# Mutating a nanobody against a DUF721 domain-containing protein

The starting design was a 120-residue nanobody (VHH), modelled against a helical face and neighboring strand of a DUF721 domain-containing protein from Candidatus Uhrbacteria.

Target: MMHSLKDLLPDALRRGRIGREVATIKLIETFNNLAEERLPANRKQDVRAISYKDQILNVACKNNLAAHWVVSQELNLISALSRSVPEAHVLKIKPKNQVSNYDF

Starting nanobody: QVQLQESGGGLVQPGGSLRLSCAASGSSISNLIIGWYRQDPGKGRELVALILPNGDTYYAGSVKGRFTISRDNAKNTVYLEMSSLKPEDTAVYYCNAYLIVGDVVVPLFWGQGTQVTVSS

Folding the sequences together gives this model.
């Protein structure tokens, strides 16, 4: 059934799908490094990148102060991410509030 | 619950080789993405290599051609074989794991780290 589909796809398309997973991990860890570097020690865990889809990096924020930081720093963060992960084209960093247990 | 333990670090001369191990316990790592990172004091963590469940790999440009990541599911272990070591490879090396569920990457665990020192 599905074992043949992978063999029928061009190598470039197959590599593109795999590259997305790696780019997501690089974005997440780069963002988390930037946040750790730029936030005070007691607030380093207030933001965490959790997903990347359709050029939007979603960031879990512990509270409104964390969400404000993300919004206020968005352009600087996108610039740093583009330098570190040039294969990813982040257009927006979207804060997601920690308002439900099942969001985490 | 998966726990990760790094080993194999040490002191080596420039041009030398080391093999790092990331041994997992608790449950299988066969469906996880495993990464190796390194960190110098005062700097952020640098991604060194990743290995995906399907065996595909990624390497940072600074180590490409010198380092090889591999997975042995029977031993529940991931290896980083490092060759042609340079002083700038000196760092604490960490392994970690991710689970991907749809569009969400779930960082699961980090190891404790193993020191690699490249010095004459």
């Amino acid at each position: 059934m599905m074992h043949s589909l992978k063999d029928l796809l061009p190598d470039a398309l197959r590599r593109g799908r795999i590259g997305r997973e790696v780019a997501t991990i690089k974005l997440i860890e780069t963002f988390n490094n930037l946040a750790e570097e730029r936030l005070p020690a007691n607030r380093k865990q207030d933001v965490r990148a959790i997903s990347y889809k359709d050029q939007i990096l979603n960031v879990a924020c512990k509270n409104n102060l964390a969400a404000h930081w993300v919004v206020s720093q968005e352009l600087n963060l996108i610039s740093a991410l583009s330098r570190s992960v040039p294969e990813a084209h982040v257009l927006k960093i979207k804060p997601k509030n920690q308002v439900s247990n099942y969001d985490f | 619950q998966v726990q990760l333990q790094e080993s194999g670090g040490g002191l080596v001369q420039p041009g030398g080789s080391l093999r790092l191990s990331c041994a997992a316990s608790g449950s299988s790592i066969s469906n996880l993405i495993i990464g190796w990172y390194r960190q110098d004091p005062g700097k952020g963590r640098e991604l060194v290599a990743l290995i995906l469940p399907n065996g595909d790999t990624y390497y940072a440009g600074s180590v490409k051609g010198r380092f090889t990541i591999s997975r042995d599911n029977a031993k529940n272990t991931v290896y980083l074989e490092m060759s042609s070591l340079k002083p700038e490879d000196t760092a604490v090396y960490y392994c970690n794991a991710y689970l991907i569920v749809g569009d969400v990457v779930v960082p699961l665990f980090w190891g404790q780290g193993t020191q690699v020192t490249v010095s004459s």

Numbering is sequential along each chain and follows no antibody scheme. The binder's CDR1 residue I33 rested on target I25, while CDR2 residues L50, L52, D56 and Y58 covered target I18, V22, I25 and K26. In CDR3, Y98 hydrogen-bonded to target E29, D103 formed a salt bridge with target K53, and V105 paired its backbone with target I50. Framework residues Y37 and R45 reached target E29, N33 and E36.

All structures and outcomes here were computed, with each predicted complex judged at its interface, and none was measured. Each step mutated the parent sequence, the best nanobody up to that point, and was compared with it.

## Step 1: N31D and L52F

N31D with L52F came out ahead in the prediction and became the parent sequence. In CDR2, leucine 52 had reached only target I18, whereas phenylalanine also covered E21 and V22. Binder D56 gained a salt bridge to target R14, although binder R45 lost its bridge to E36 and binder L50 left V22. Position 31 had no stable contact either way, so the broader ring is the likelier, though unisolated, cause.

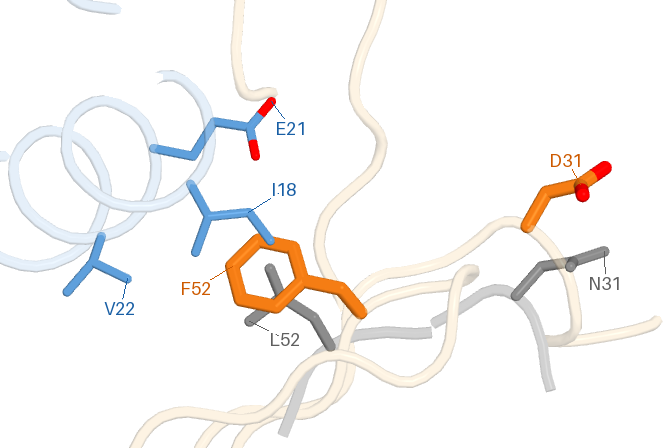
L52F and N31D with target I18, E21 and V22, showing old side chains in gray, new ones in orange and target residues in blue. Each close-up shows one of several predicted models, with close polar atoms joined by dashes; a bond that most other predictions lack is treated as absent in the text.

## Step 2: V106I

V106I left computed binding about level, and the parent sequence stood. Both side chains only grazed target I50, so the extra carbon apparently found little to bury.

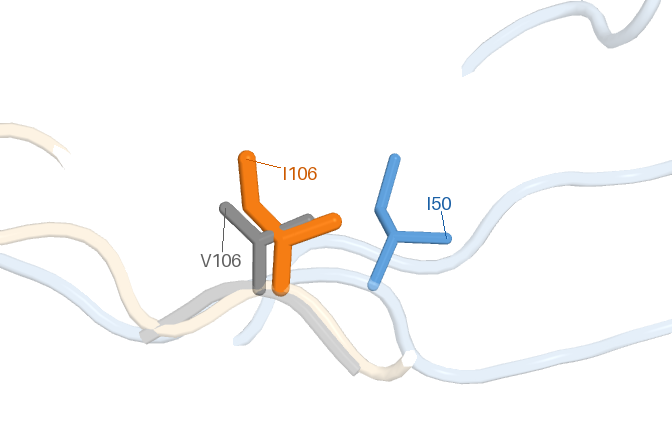
V106I beside target I50.

## Step 3: I100D

The predicted effect of I100D was negative, and it was dropped. The CDR3 isoleucine had leaned on target E21. Aspartate formed a salt bridge with target R17 but brought its negative charge close to E21, a repulsion that may have outweighed the gain. Binder V105 also lost target T24, and binder W110 lost target E29.

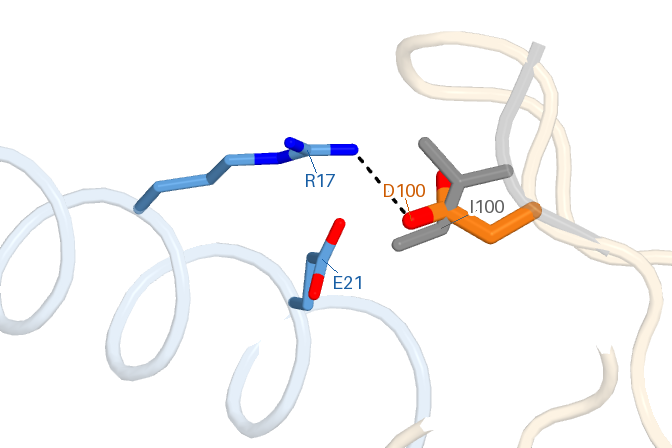
I100D with target R17 and E21.

## Step 4: Y58Q and L108W

With Y58Q and L108W, computed binding went down, so neither was kept. Glutamine 58 still touched target V22 but lacked the tyrosine's packing and hydrogen bond with K26. Tryptophan 108 settled against target F104, which leucine had only brushed, and binder R45 regained target E36. Losing K26 plausibly cost more than these contacts returned, but the mutations were not separated.

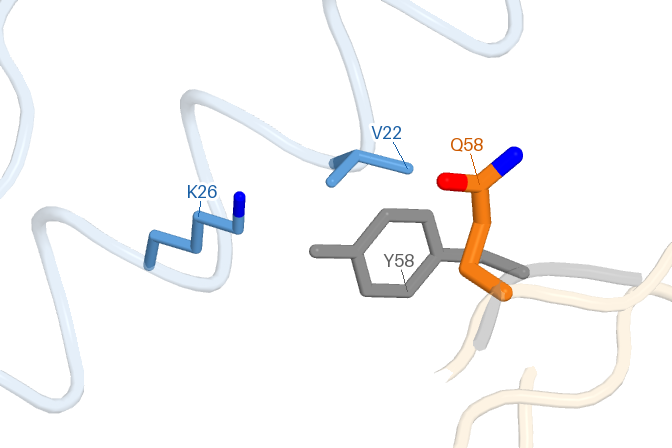
Y58Q with target V22 and K26.

## Step 5: V104T

V104T made no real difference to the prediction and was not adopted. Valine had skimmed target S51 and K53, and the similarly shaped threonine skimmed I50 and S51, its hydroxyl finding no evident partner.

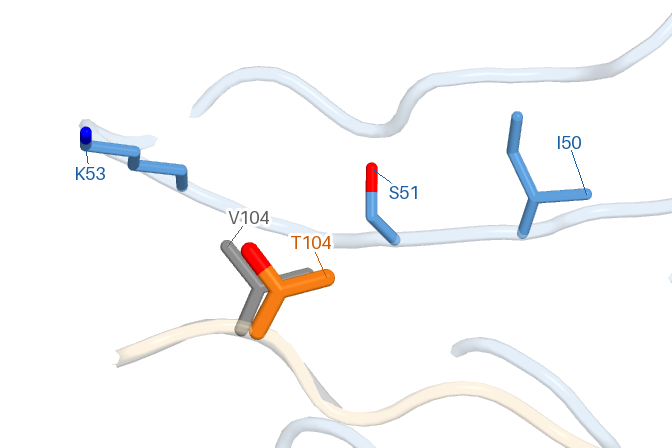
V104T near target I50, S51 and K53.

## Step 6: D103G

Computed binding went up with D103G, which joined the parent sequence. Aspartate had lain against target K53 and formed a salt bridge with it, while glycine made no lasting contact. The contacts do not explain the gain. Glycine may have let CDR3 turn more easily.

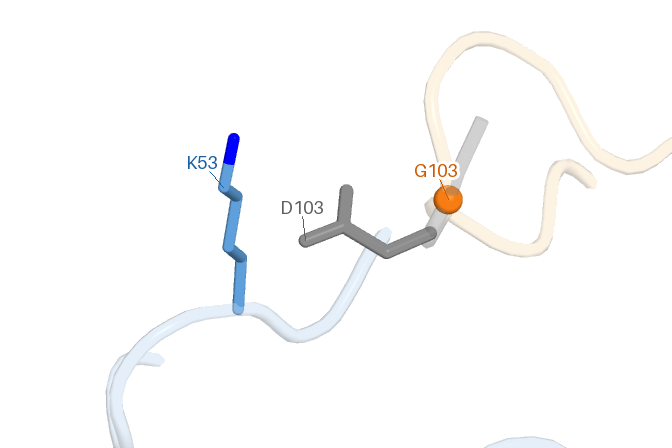
D103G near target K53.

## Step 7: N54G and V105I

N54G and V105I together had a positive predicted effect, and both were carried forward. Glycine 54 gave up marginal contacts with target R14 and R17. Isoleucine 105 sat against target E21, T24 and I25, just as valine had in the parent, while binder I100 eased away from E21. Fuller packing at 105 or a freer CDR2 backbone could have helped, but neither mutation was tested alone.

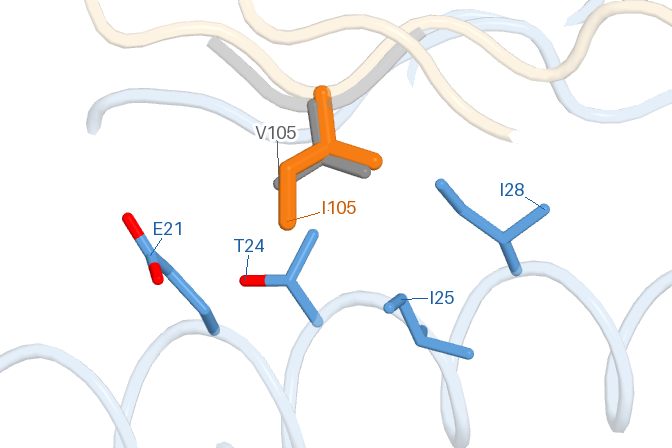
V105I with target E21, T24, I25 and I28.

## Step 8: I100V

The predicted effect of I100V was neutral, so isoleucine stayed. Position 100 now made only glancing contact with target E21, and valine did the same, leaving little packing to lose.

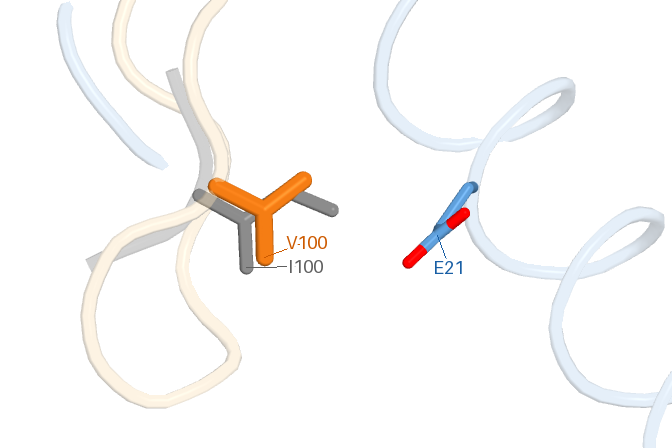
I100V beside target E21.

## Step 9: I33H and L50S

I33H plus L50S came out far behind in the prediction and was discarded. Isoleucine 33 had covered target I25, and leucine 50 had covered V22 and I25, but neither polar replacement held a contact. Binder I105 traded target E21 for I28, binder P107 lost I28, and binder R45 lost its backbone hydrogen bond to target N33. Uncovering the helix's hydrophobic patch probably did the damage, with each mutation's share unknown.

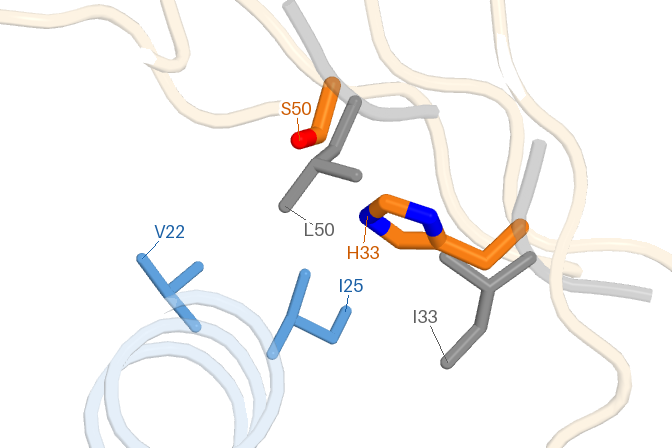
L50S and I33H with target V22 and I25.

## Step 10: Y98F and I100W

Computed binding went down sharply with Y98F and I100W, and the parent sequence remained. Phenylalanine 98 still lay against target I25 and E29 but, lacking a hydroxyl, lost the hydrogen bond to E29. Tryptophan 100 pressed more closely on target E21 than isoleucine had. The missing bond, the added bulk or both could have been responsible.

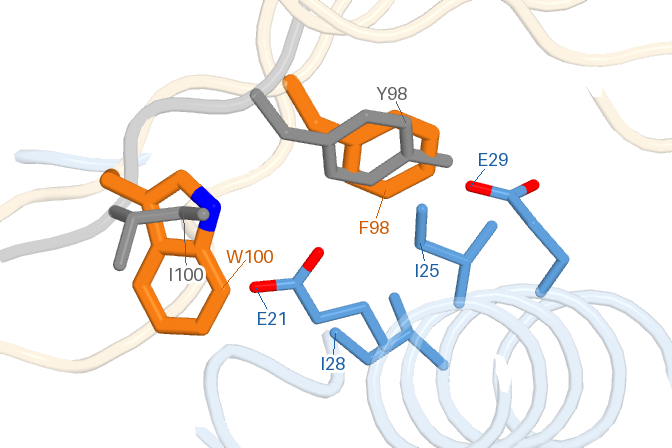
Y98F and I100W with target E21, I25, I28 and E29.

## Step 11: F52L and I100R

F52L paired with I100R came out behind in the prediction and was set aside. Leucine 52 kept target I18 but gave up E21 and V22. Arginine 100 packed against target E21 and formed a salt bridge with it, while approaching the like-charged R17. This mirrored step 3, suggesting that either charge at 100 meets an unfavorable neighbor, although the smaller residue at 52 could explain the loss alone.

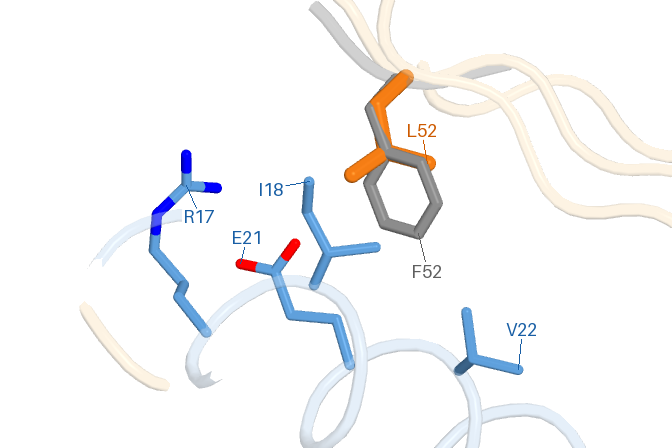
F52L with target R17, I18, E21 and V22.

## Step 12: I33D and I105S

The predicted effect of I33D with I105S was strongly negative, and both were rejected. In the parent, both isoleucines touched target I25, and I105 also met E21 and T24. The mutant could not be placed reliably on the target, so its contacts were unknown. Replacing hydrophobic residues with charged and polar ones presumably undermined the core of the interface.

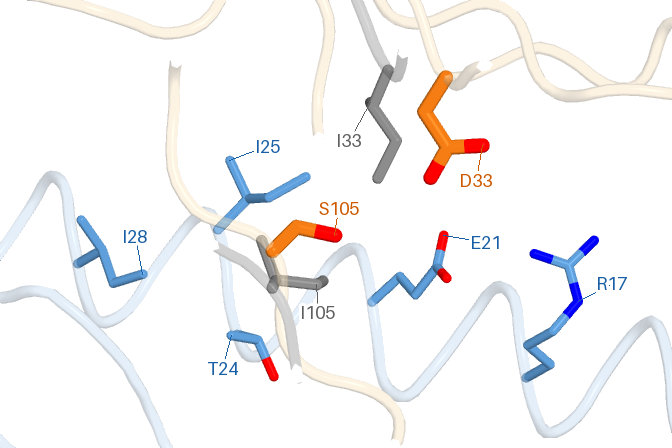
I105S and I33D with target R17, E21, T24, I25 and I28.

## Step 13: F52Y

F52Y sent computed binding down, and phenylalanine stayed. Tyrosine still lay against target I18 and E21 and added a hydrogen bond to E21, but it lost V22. Accommodating the hydroxyl may have drawn the ring away from that nonpolar contact.

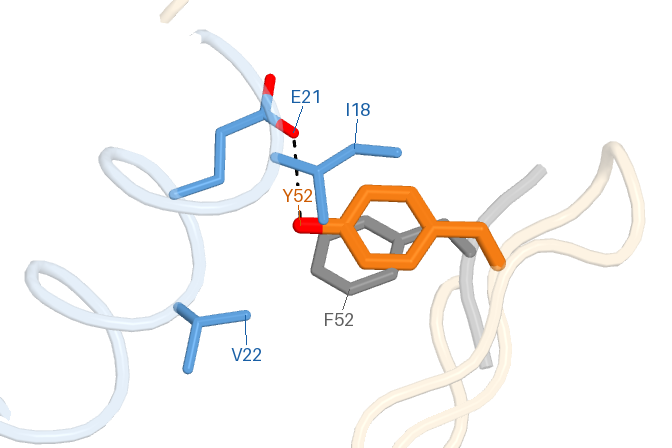
F52Y with target I18, E21 and V22.

## Step 14: D31N and G102D

D31N and G102D came out about even in the prediction and were not retained. Neither position engaged the target consistently before or after, though binder R45 recovered its salt bridge to target E36. Reversing N31D at no apparent cost supported L52F as the source of the gain in step 1.

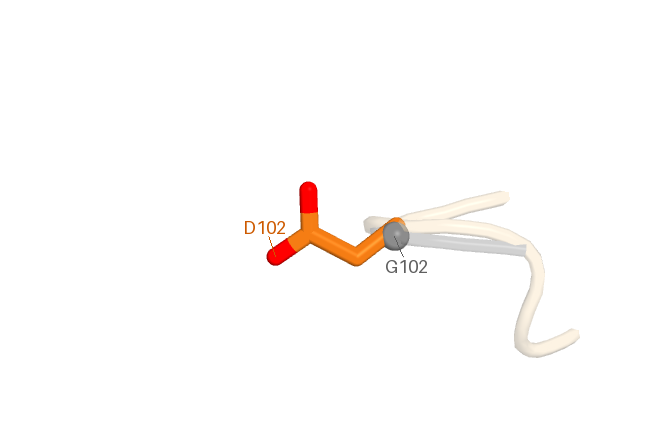
G102D, with no target residue close enough to be drawn.

## Step 15: F52R and Y58D

F52R with Y58D had a large negative predicted effect and was abandoned. Arginine 52 exchanged the ring's contacts with target I18, E21 and V22 for a salt bridge to E21, close to the positive R14 and R17. Aspartate 58 left target V22 and K26 for I18 and a salt bridge with R14.

The nanobody also shifted. Its Y37 and L47 met target V22, its R45 moved from target N33 to K26, and its I33 and Y37 lost target I25 and E29, respectively. The new ion pairs apparently could not replace the aromatic packing.

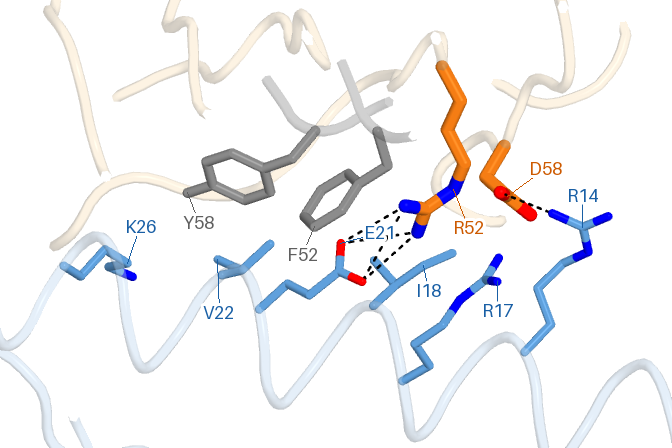
F52R and Y58D with target R14, R17, I18, E21, V22 and K26.

## Step 16: F52V

F52V came out far behind in the prediction and was not kept. Valine reached target I18 but not E21 or V22, and binder D56 lost its salt bridge to target R14. Being hydrophobic was seemingly not enough without the ring's reach.

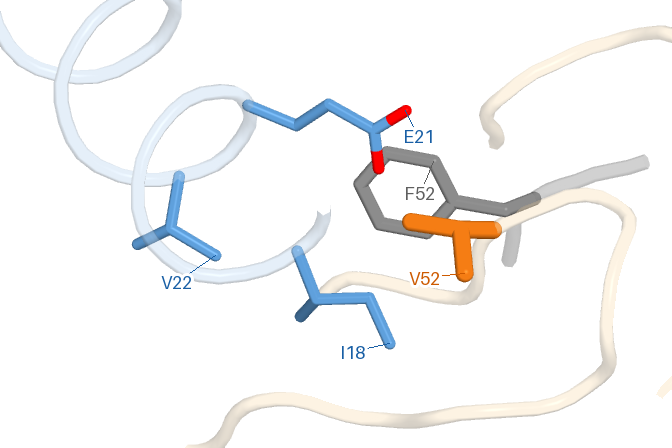
F52V with target I18, E21 and V22.

## Step 17: V104T and P107S

Computed binding went down under V104T and P107S, leaving the parent sequence in place. Threonine 104 made firmer contact with target K53. Serine 107 kept target I50, paired with its backbone and hydrogen-bonded to target R48, but lost proline's contact with I28. Since V104T had been neutral on an earlier parent, P107S was the likelier cause, perhaps through lost packing or loop rigidity.

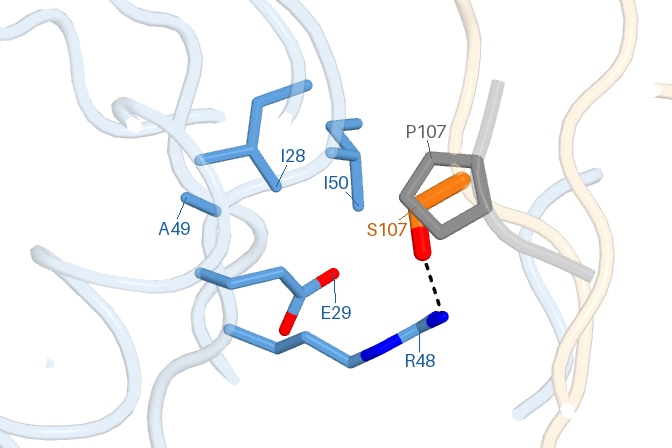
P107S with target I28, E29, R48, A49 and I50.

## Step 18: F52K

For F52K the predicted effect was strongly negative, so it was dropped. Lysine lay along target E21 and formed a salt bridge with it but left I18 and V22. Like every other replacement for F52, it failed to cover V22, which suggests that spanning this nonpolar surface mattered more than pairing with E21.

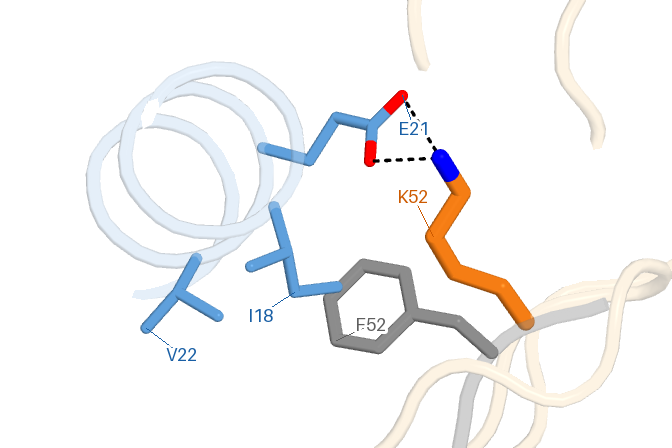
F52K with target I18, E21 and V22.

## Step 19: I100N

I100N barely moved computed binding and was not adopted. Asparagine turned a faint contact with target E21 into a hydrogen bond, and binder V104 settled against target K53. The new bond may only have replaced bonds to water.

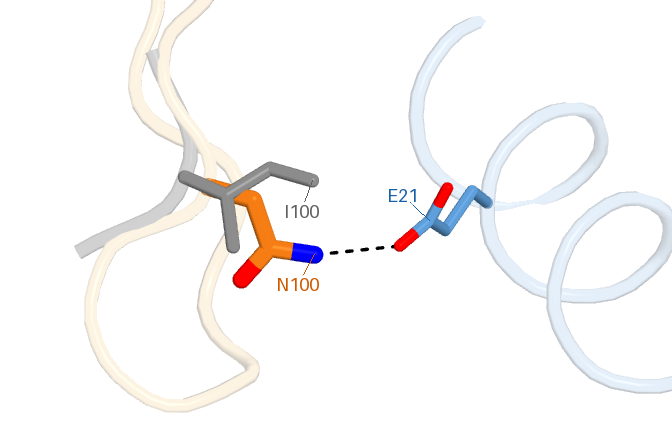
I100N beside target E21.

## The resulting design

The best design came from step 7 and carried N31D, L52F, N54G, D103G and V105I. It came out far ahead of the start in the prediction, with a confidently modelled interface.

Final nanobody: QVQLQESGGGLVQPGGSLRLSCAASGSSISDLIIGWYRQDPGKGRELVALIFPGGDTYYAGSVKGRFTISRDNAKNTVYLEMSSLKPEDTAVYYCNAYLIVGGVIVPLFWGQGTQVTVSS

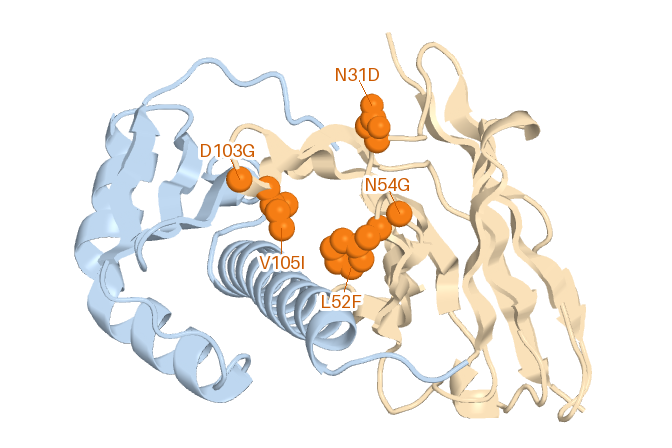
The final complex, with the target in pale blue, the binder in pale orange and side chains that differ from the start as orange spheres.

## What this target wants from a binder

The predictions favor nonpolar coverage of target I18, V22, I25 and I28. The clearest preference is for phenylalanine at binder position 52, spanning target I18, E21 and V22. Mutations made in pairs also point to aliphatic side chains at binder 33, 50 and 105 around target I25, proline at 107 against target I28 and I50, and tyrosines at 58 and 98, which both pack and hydrogen-bond to target K26 and E29, respectively.

At the edges, the predictions favor glycine over aspartate at binder 103 and tolerate the changes tried at 31, 102, 104 and 106. Position 100 accepts modest, uncharged side chains, while designs with charge there, near target R17 and E21, fell behind. Above all, the predictions argue against shrinking the central hydrophobic residues or trading their packing for salt bridges and hydrogen bonds.